An arginine, its long charged side chain set on a helix beside a phenylalanine and a glutamine, is the most distinctive residue of this largely helical site. The target is the toxin of a phage/plasmid maintenance toxin/antidote system from Enterobacterales, and the binder is a nanobody.

Target sequence: MIFLTANDIAEFNAEIIPNGRPDNSKIEAVASRVLNAHHYDNVDDVYQLAAIYLIAISRGHIFLDGNKRTAFQSMALFLGINGVDLCASNQLEELTVEAAQGKIGVEQITEQLRELTE

Starting nanobody: QVQLQESGGGLVQPGGSLRLSCAASGFTFSDYAMSWVRQAPGEGREWVSSIIPIGGHTYYADSVKGRFTIARDNVKNTLYLLMDSLKSDDTAVYYCARALSFWYWFVNAYWGQGTQVTVSS

In silico complex, binder last:
Amino acid sequence: MIFLTANDIAEFNAEIIPNGRPDNSKIEAVASRVLNAHHYDNVDDVYQLAAIYLIAISRGHIFLDGNKRTAFQSMALFLGINGVDLCASNQLEELTVEAAQGKIGVEQITEQLRELTE
Amino acid sequence: QVQLQESGGGLVQPGGSLRLSCAASGFTFSDYAMSWVRQAPGEGREWVSSIIPIGGHTYYADSVKGRFTIARDNVKNTLYLLMDSLKSDDTAVYYCARALSFWYWFVNAYWGQGTQVTVSS
């Protein structure tokens, strides 16, 4: 299983929000959090790991702006590099907003991601 | 209407090189992330590479990193995949794909017909 680096996450935000310099320690913490869930907490479900990226980045106040967009790009790339393509759907923006607002948790996001794949 | 047309596939020996092209029309090409995705016989789709619109940053699957190069020409509305050091495991149909929106870069919504790459001795 292939994980995103802190630099990958930072570059997504930099492309979305020019000069939006993040707290590097928070970005490193997000990258480590997902890796540790897999290696130490035995999370092997690619959809669950993707949901952790979405939550951690969208809720973590890591960037001054663009947290939801950065979170979504990170989740989608993680799925893609691990062989999972999300289907085009009008539900993708709503999923991201609800996740960022704390209205849905890891379990619900994981299930919705499975439904939005090919 | 979004149109994507791949070309440049063919038969090549292991260690060889190919350049794939994808001609795009029907949308503002420079506004969208673009990807290459491949499918080997009897397998699911495998993401290969993506290039985002702003800044031109590129991303690669580990299986192709260091061997493949994605590039775009926003004047010619053309996406490229330069494939070097080809292996038999690279045999697949290669699809050009356009992102869903300028907001969501790694979700593909439009696909070409594909071009066959066969790596065989």
């Amino acid at each position: 299983m292939i994980f995103l680096t802190a630099n990958d996450i930072a570059e997504f935000n930099a492309e979305i929000i020019p000069n939006g310099r993040p707290d590097n320690s928070k970005i490193e913490a997000v990258a480590s959090r997902v890796l540790n869930a897999h290696h130490y907490d035995n999370v092997d479900d690619v959809y669950q790991l993707a949901a952790i990226y979405l939550i951690a980045i969208s809720r973590g106040h890591i960037f001054l702006d663009g947290n939801k967009r950065t979170a979504f790009q990170s989740m989608a790339l993680f799925l893609g590099i691990n062989g999972v393509d999300l289907c085009a759907s009008n539900q993708l923006e709503e999923l991201t907003v609800e996740a960022a607002q704390g209205k849905i948790g890891v379990e619900q996001i994981t299930e919705q991601l499975r439904e939005l794949t090919e | 209407q979004v149109q994507l047309q791949e070309s440049g596939g063919g038969l090549v020996q292991p260690g060889g090189s190919l350049r794939l092209s994808c001609a795009a029309s029907g949308f503002t090409f420079s506004d969208y992330a673009m990807s290459w995705v491949r499918q080997a016989p009897g397998e699911g789709r495998e993401w290969v590479s993506s290039i985002i619109p702003i800044g031109g940053h590129t991303y690669y699957a580990d299986s192709v990193k260091g061997r493949f190069t994605i590039a775009r020409d926003n004047v010619k509305n053309t996406l490229y995949l330069l494939m070097d050091s080809l292996k038999s495991d690279d045999t697949a149909v290669y699809y050009c794909a356009r992102a869903l929106s300028f907001w969501y870069w790694f979700v593909n919504a439009y696909w070409g017909q594909g071009t066959q790459v066969t790596v065989s001795s």

All structures and changes in binding here are computational, predicted rather than measured. Residues are numbered sequentially along each chain, without an antibody scheme. Each variant carries one replacement in the nanobody and is compared with the template, the best design up to that point. The first template is the starting nanobody, which cannot be placed on the target with confidence.

Isoleucine 52 to asparagine, in the CDR2 loop, is disfavored by the calculation. A hydrophobic side chain gives way to a polar amide, but neither design has a reliable bound structure, so contacts cannot explain the difference. Ile52 stays.

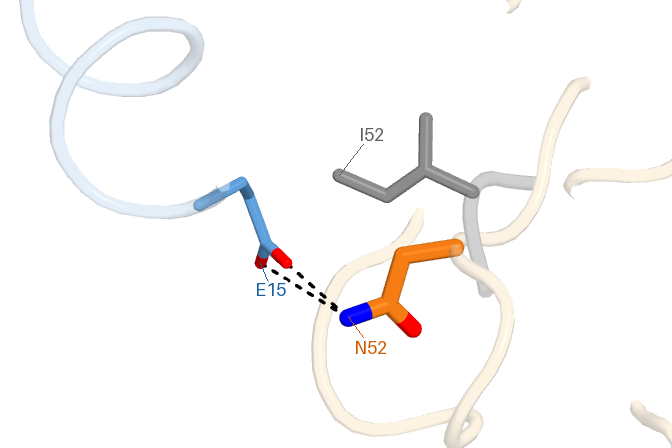
Isoleucine 52 to asparagine, with the old side chain in gray, the new one in orange and the target's Glu15 in blue. In every panel, a dashed line is a polar contact in that particular model; the text goes by what most predictions agree on, which may be fewer bonds.

Tyrosine 104 to phenylalanine, in the CDR3 loop, gives a better predicted binder and becomes the template. The nanobody now takes a well-defined position, with Phe104 against the target's Phe72, Leu92 and Glu93. Only a hydroxyl has been removed, which suggests that this mostly nonpolar spot has no room for it, or would bury it without a good hydrogen-bond partner.

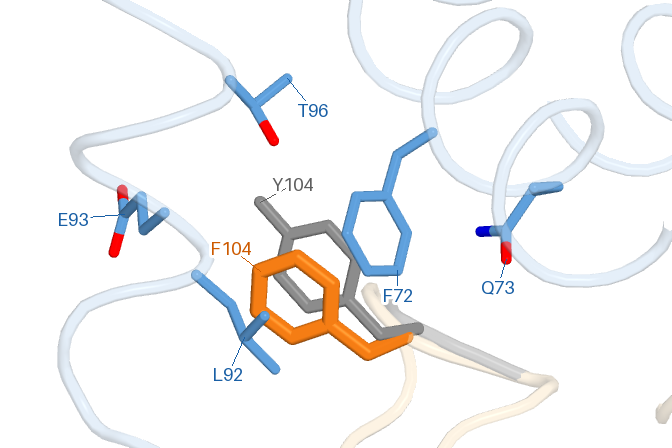
Tyrosine 104 to phenylalanine, among target residues Phe72, Gln73, Leu92, Glu93 and Thr96.

Changing tryptophan 105 to glutamine sends computed binding sharply down. In the template, this CDR3 residue lies against the target's Phe12, Glu15, Ile16 and Gln73, and its backbone forms a hydrogen bond with Gln73. The variant has no dependable placement. Glutamine has the same backbone, so the likely loss is the broad indole surface that spans these residues.

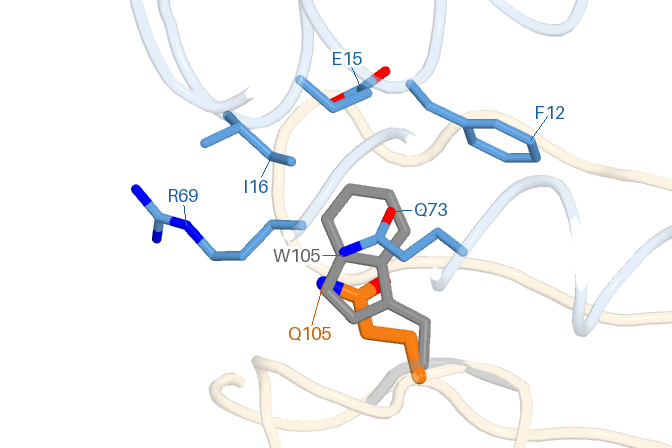
Tryptophan 105 to glutamine, with the target's Phe12, Glu15, Ile16, Arg69 and Gln73.

With phenylalanine 104 changed to aspartate, the nanobody is predicted to bind far worse, and its position on the target becomes uncertain. The ring that met the target's Phe72 and Leu92 is replaced by a short carboxylate. That charge is probably costly to bury there, and the target's Glu93 may repel it as well.

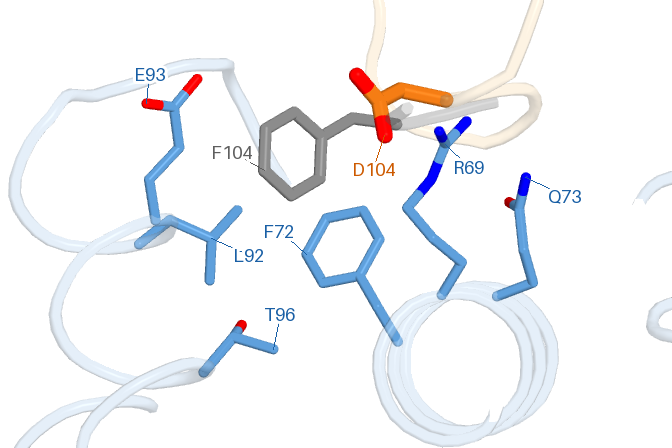
Phenylalanine 104 to aspartate, near target residues including Phe72, Leu92 and Glu93.

Tryptophan 105 to tyrosine is strongly disfavored by the calculation. The contacts of Trp105 with the target's Phe12, Glu15, Ile16 and Gln73 give way to a complex too uncertain to interpret. Taken with the glutamine variant, this suggests that an aromatic ring alone is insufficient and that the size and shape of the indole matter. The template keeps Trp105.

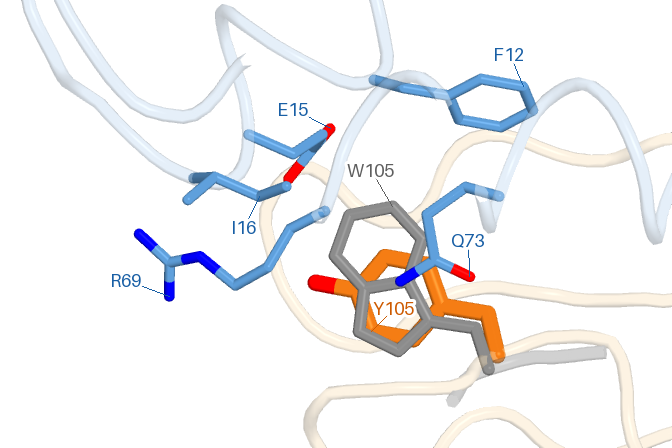
Tryptophan 105 to tyrosine, beside the target's Phe12, Glu15, Ile16, Arg69 and Gln73.

Valine 107 to tyrosine, further along CDR3, is predicted to be very harmful. Valine nestles among the target's Phe72, Leu86, Ala88 and Leu92, whereas the tyrosine variant finds no convincing fit. This hydrophobic patch seems to suit a compact side chain, and a long ring with a polar tip may well crowd it.

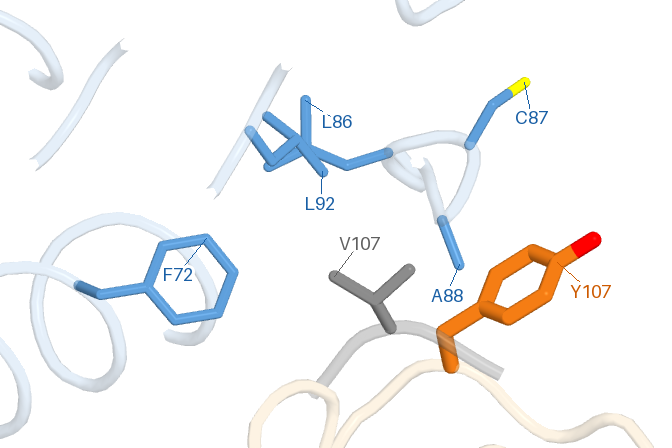
Valine 107 to tyrosine, with target residues Phe72, Leu86, Cys87, Ala88 and Leu92.

Tyrosine 59 to isoleucine, in CDR2, leaves computed binding about level. Isoleucine rests against the target's Phe12 and Leu77 just as tyrosine does, so these contacts apparently need no ring. Elsewhere, the nanobody's Val107 loses touch with the target's Ala88. With no clear gain, the template is unchanged.

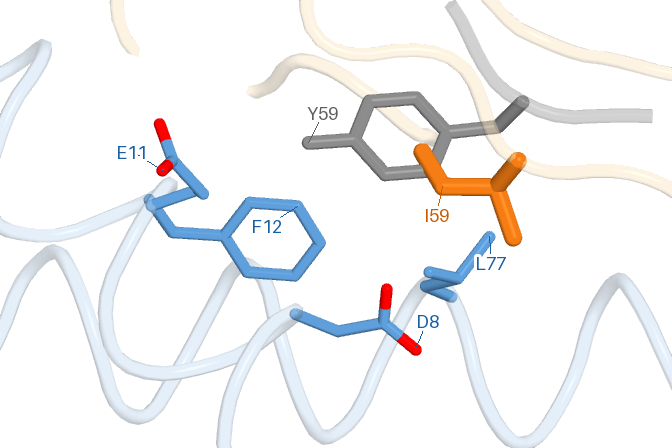
Tyrosine 59 to isoleucine, near the target's Asp8, Glu11, Phe12 and Leu77.

Tyrosine 59 to arginine makes a much poorer predicted binder, with no trustworthy bound structure. The target's nearby Asp8 and Glu11 might seem to invite a positive charge, but the surface that tyrosine covers, Phe12 and Leu77, is nonpolar. A long, charged side chain may be hard to accommodate over it.

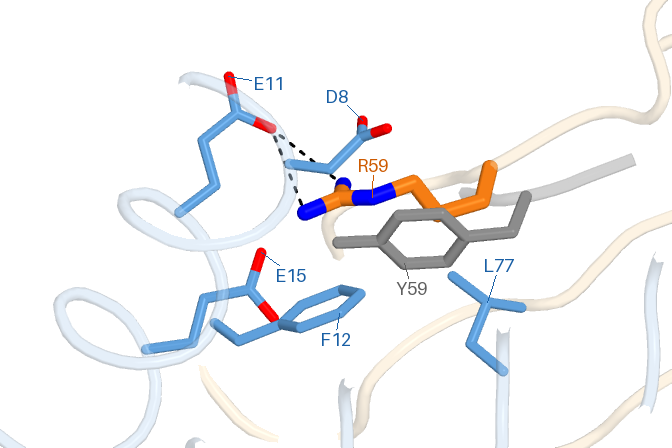
Tyrosine 59 to arginine, with target residues Asp8, Glu11, Phe12, Glu15 and Leu77.

When phenylalanine 102 is changed to serine in CDR3, computed binding goes up, and this variant takes over as the template. Phenylalanine leans on the target's Arg69 and hydrogen-bonds to it through the backbone, while serine only grazes that residue. Reduced contact does not explain the gain, though a small polar group may sit more comfortably than a bulky ring beside the charge.

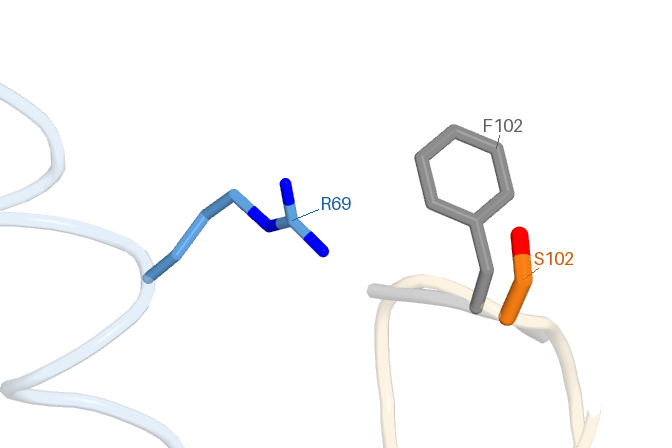
Phenylalanine 102 to serine, next to the target's Arg69.

Phenylalanine 106 to valine is heavily disfavored by the calculation. This CDR3 ring sits in the middle of the site, touching the target's Phe12, Gln73, Ala76 and Leu77, and without it the nanobody cannot be reliably positioned. Valine is also hydrophobic, but probably too short to fill the same space.

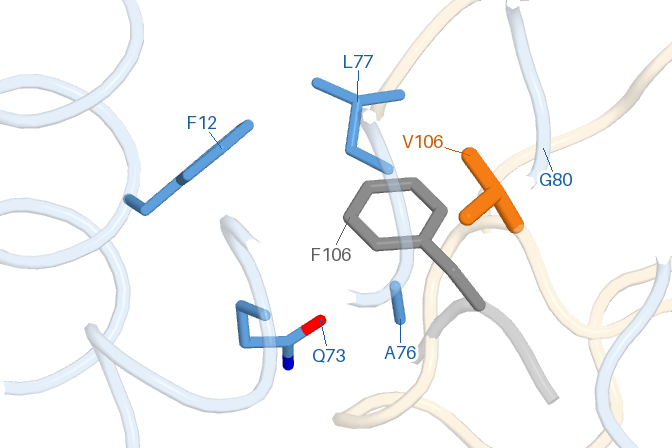
Phenylalanine 106 to valine, among the target's Phe12, Gln73, Ala76, Leu77 and Gly80.

The phenylalanine 104 to tryptophan variant is predicted to bind worse. Tryptophan still reaches the target's Phe72, Leu92 and Glu93, so no lost partner accounts for the drop. Since tyrosine and aspartate also rank below phenylalanine, the spot appears to prefer a plain nonpolar ring with no extra bulk. Phe104 is retained.

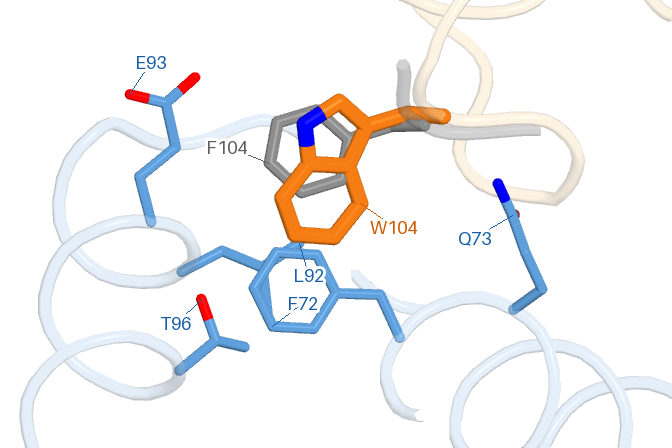
Phenylalanine 104 to tryptophan, with target residues Phe72, Gln73, Leu92, Glu93 and Thr96.

Tryptophan 103 to serine, also in CDR3, is predicted to be harmless but no real help, and is not carried forward. Side-chain contact with the target's Arg69 disappears, while the backbone hydrogen bond to its Gln73 survives. The nanobody's Tyr59 also loses the hydrogen bond it makes to the target's Glu11 in this template, and its Leu100 parts from the target's Ala88. Tolerance of so large a cut suggests that position 103 contributes mainly through its backbone.

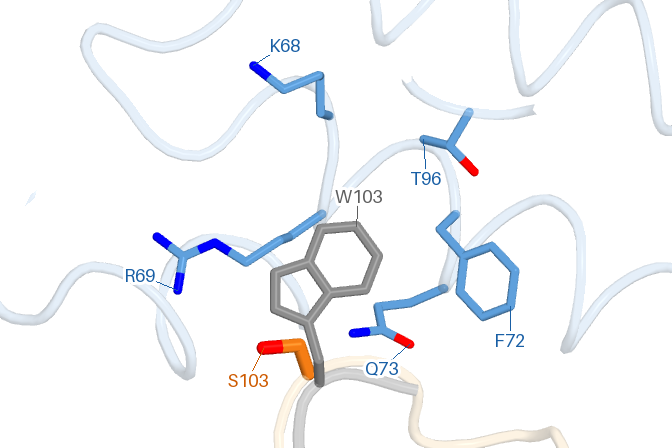
Tryptophan 103 to serine, near the target's Lys68, Arg69, Phe72, Gln73 and Thr96.

Tryptophan 103 to aspartate makes little difference to computed binding. Aspartate keeps both the contact with the target's Arg69 and the backbone bond to Gln73, and adds a salt bridge to Arg69. As with serine, the nanobody's Tyr59 and Leu100 lose their respective links to the target's Glu11 and Ala88. The new ion pair may do little more than repay the cost of drawing the charges away from water. Trp103 stays.

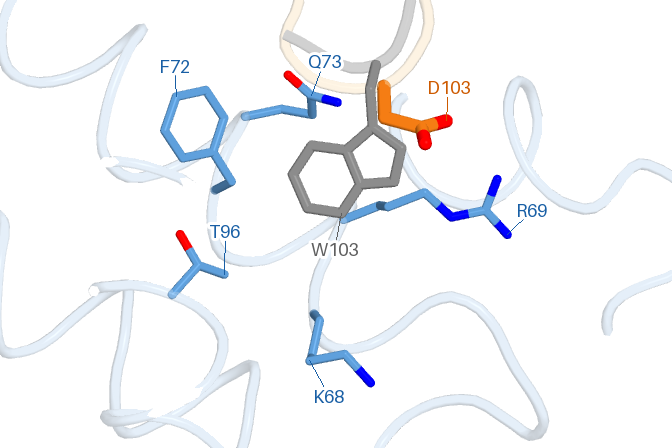
Tryptophan 103 to aspartate, with target residues Lys68, Arg69, Phe72, Gln73 and Thr96.

Tyrosine 59 to asparagine is favored by the calculation and enters the template. Asparagine remains against the target's Leu77, gives up Phe12, and trades the hydrogen bond with Glu11 for one with Asp8. Other CDR2 contacts shift too: the nanobody's Ile52 now meets the target's Phe12, and its His57 both touches and hydrogen-bonds to Asp8, although its Gly55 loses a backbone bond to the target's Glu15. A short, neutral, polar side chain may let the loop settle toward Asp8 while offering a bond that isoleucine cannot.

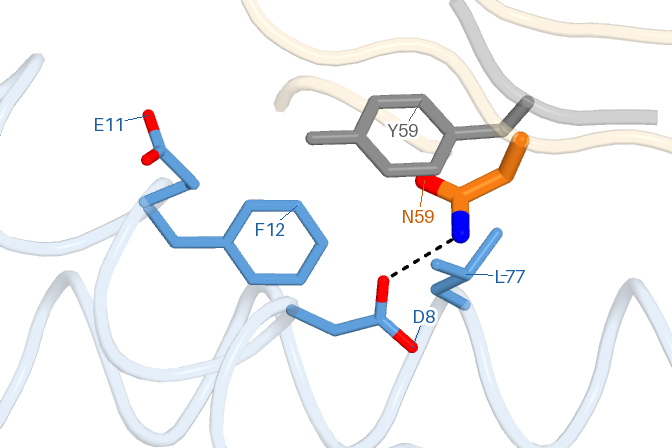
Tyrosine 59 to asparagine, beside the target's Asp8, Glu11, Phe12 and Leu77.

Serine 102 to glycine brings a steep fall in computed binding. In the current template, Ser102 makes a backbone hydrogen bond to the target's Arg69, but the glycine variant has no settled position. Glycine could in principle make the same bond, so the cause may be its flexibility, which could loosen the CDR3 stretch that presents the neighboring aromatic residues.

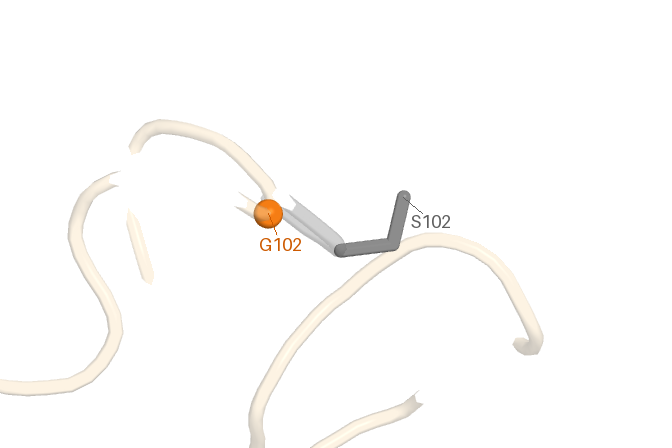
Serine 102 to glycine, with no target residue close enough to be drawn.

Phenylalanine 106 to leucine yields a far poorer predicted binder. The template's fit against the target's Phe12, Gln73, Ala76 and Leu77 has no reliable counterpart in the variant. Leucine is longer than valine and still cannot substitute, which points to a need for the reach and flat face of the ring.

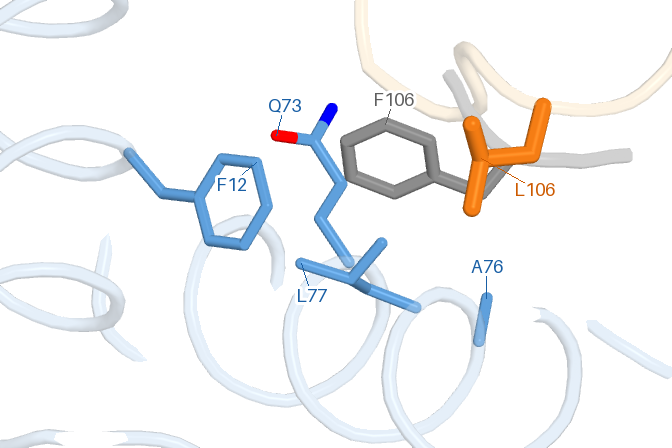
Phenylalanine 106 to leucine, among target residues Phe12, Gln73, Ala76 and Leu77.

Isoleucine 54 to serine, in CDR2, is predicted to be helpful, and the template now includes it. Isoleucine merely rests against the target's Glu15, whereas serine hydrogen-bonds to it through both backbone and side chain. Giving a carboxylate hydrogen-bond donors in place of a hydrocarbon neighbor is a plausible source of the gain.

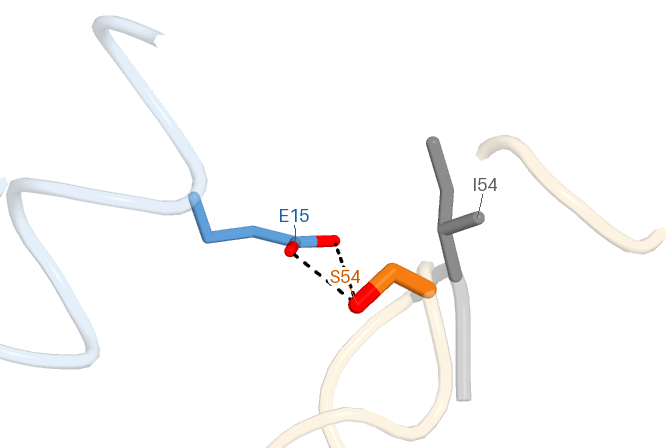
Isoleucine 54 to serine, next to the target's Glu15.

The serine 54 to histidine variant is predicted to bind about as well as the template. Histidine preserves the backbone and side-chain hydrogen bonds to the target's Glu15 and also lies against it. The polar bonding seems to be what counts, with the extra surface adding little, and Ser54 remains.

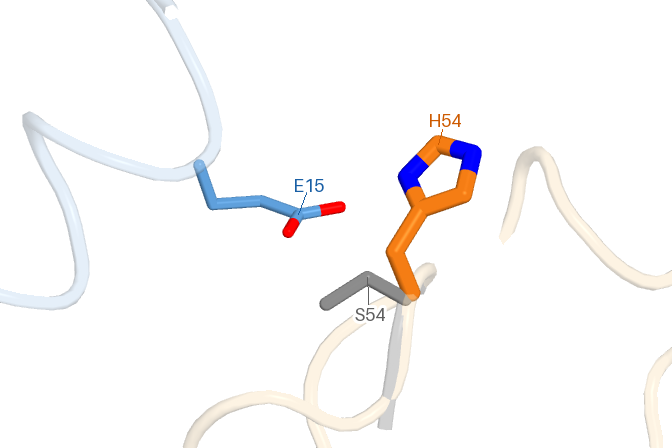
Serine 54 to histidine, with the target's Glu15.

Serine 54 to arginine is roughly neutral in the calculation and is not adopted. Arginine keeps the backbone bond to the target's Glu15, lies along that residue, bonds to its main chain and forms a salt bridge with it. The nanobody's framework residue Trp47 also gains contact with the target's Gly80. The cost of ordering and desolvating a long, charged side chain may cancel these additions.

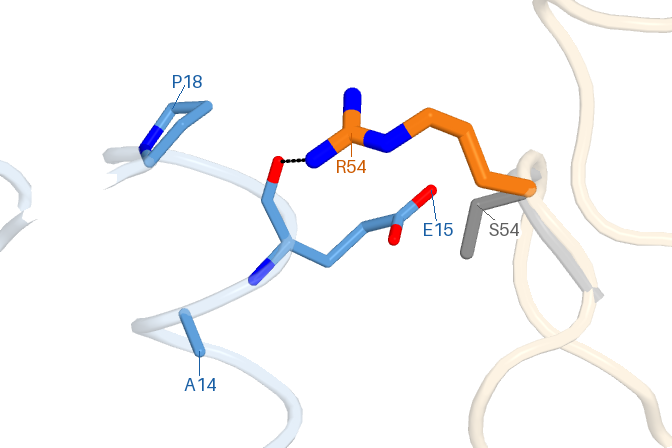
Serine 54 to arginine, near target residues Ala14, Glu15 and Pro18.

The best design of the series combines tyrosine 104 to phenylalanine, phenylalanine 102 to serine, tyrosine 59 to asparagine and isoleucine 54 to serine. It is predicted to bind far better than the start, and its interface is modelled with confidence.

Final nanobody: QVQLQESGGGLVQPGGSLRLSCAASGFTFSDYAMSWVRQAPGEGREWVSSIIPSGGHTNYADSVKGRFTIARDNVKNTLYLLMDSLKSDDTAVYYCARALSSWFWFVNAYWGQGTQVTVSS

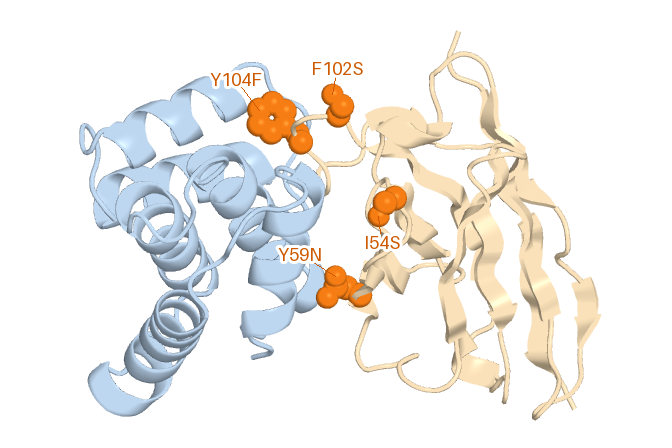
The whole final complex, with the target in pale blue, the nanobody in pale orange and the side chains that differ from the start as orange spheres.

Against this target, the predictions favor a closely fitted hydrophobic run in CDR3. The nanobody's Phe104 and Val107 cover the patch around the target's Phe72 and Leu92, while its Trp105 and Phe106 span the surface between the target's Phe12 and Gln73. The preferred side chains are an unsubstituted phenyl ring at 104 and 106, the full indole at 105 and a compact nonpolar group at 107. Beside the target's Arg69, serine is the best residue tried at nanobody position 102. Position 103 accepts very different side chains, all of which keep its backbone bond to the target's Gln73.

In CDR2, the predictions favor hydrogen-bond donors facing the target's acidic helix: asparagine at 59 for Asp8, and serine, histidine or arginine at 54 for Glu15. Nanobody position 52, which ends up against the target's Phe12, does better with isoleucine than with asparagine, though that comparison comes only from the uncertain starting design.

The calculations argue against shrinking the rings at nanobody positions 105 and 106, adding bulk at 104 or 107, and placing aspartate at 104, arginine at 59 or glycine at 102. Added salt bridges at 54 and 103 bring no clear predicted gain, so the priority is shape in the hydrophobic center, with small polar residues bonding around it.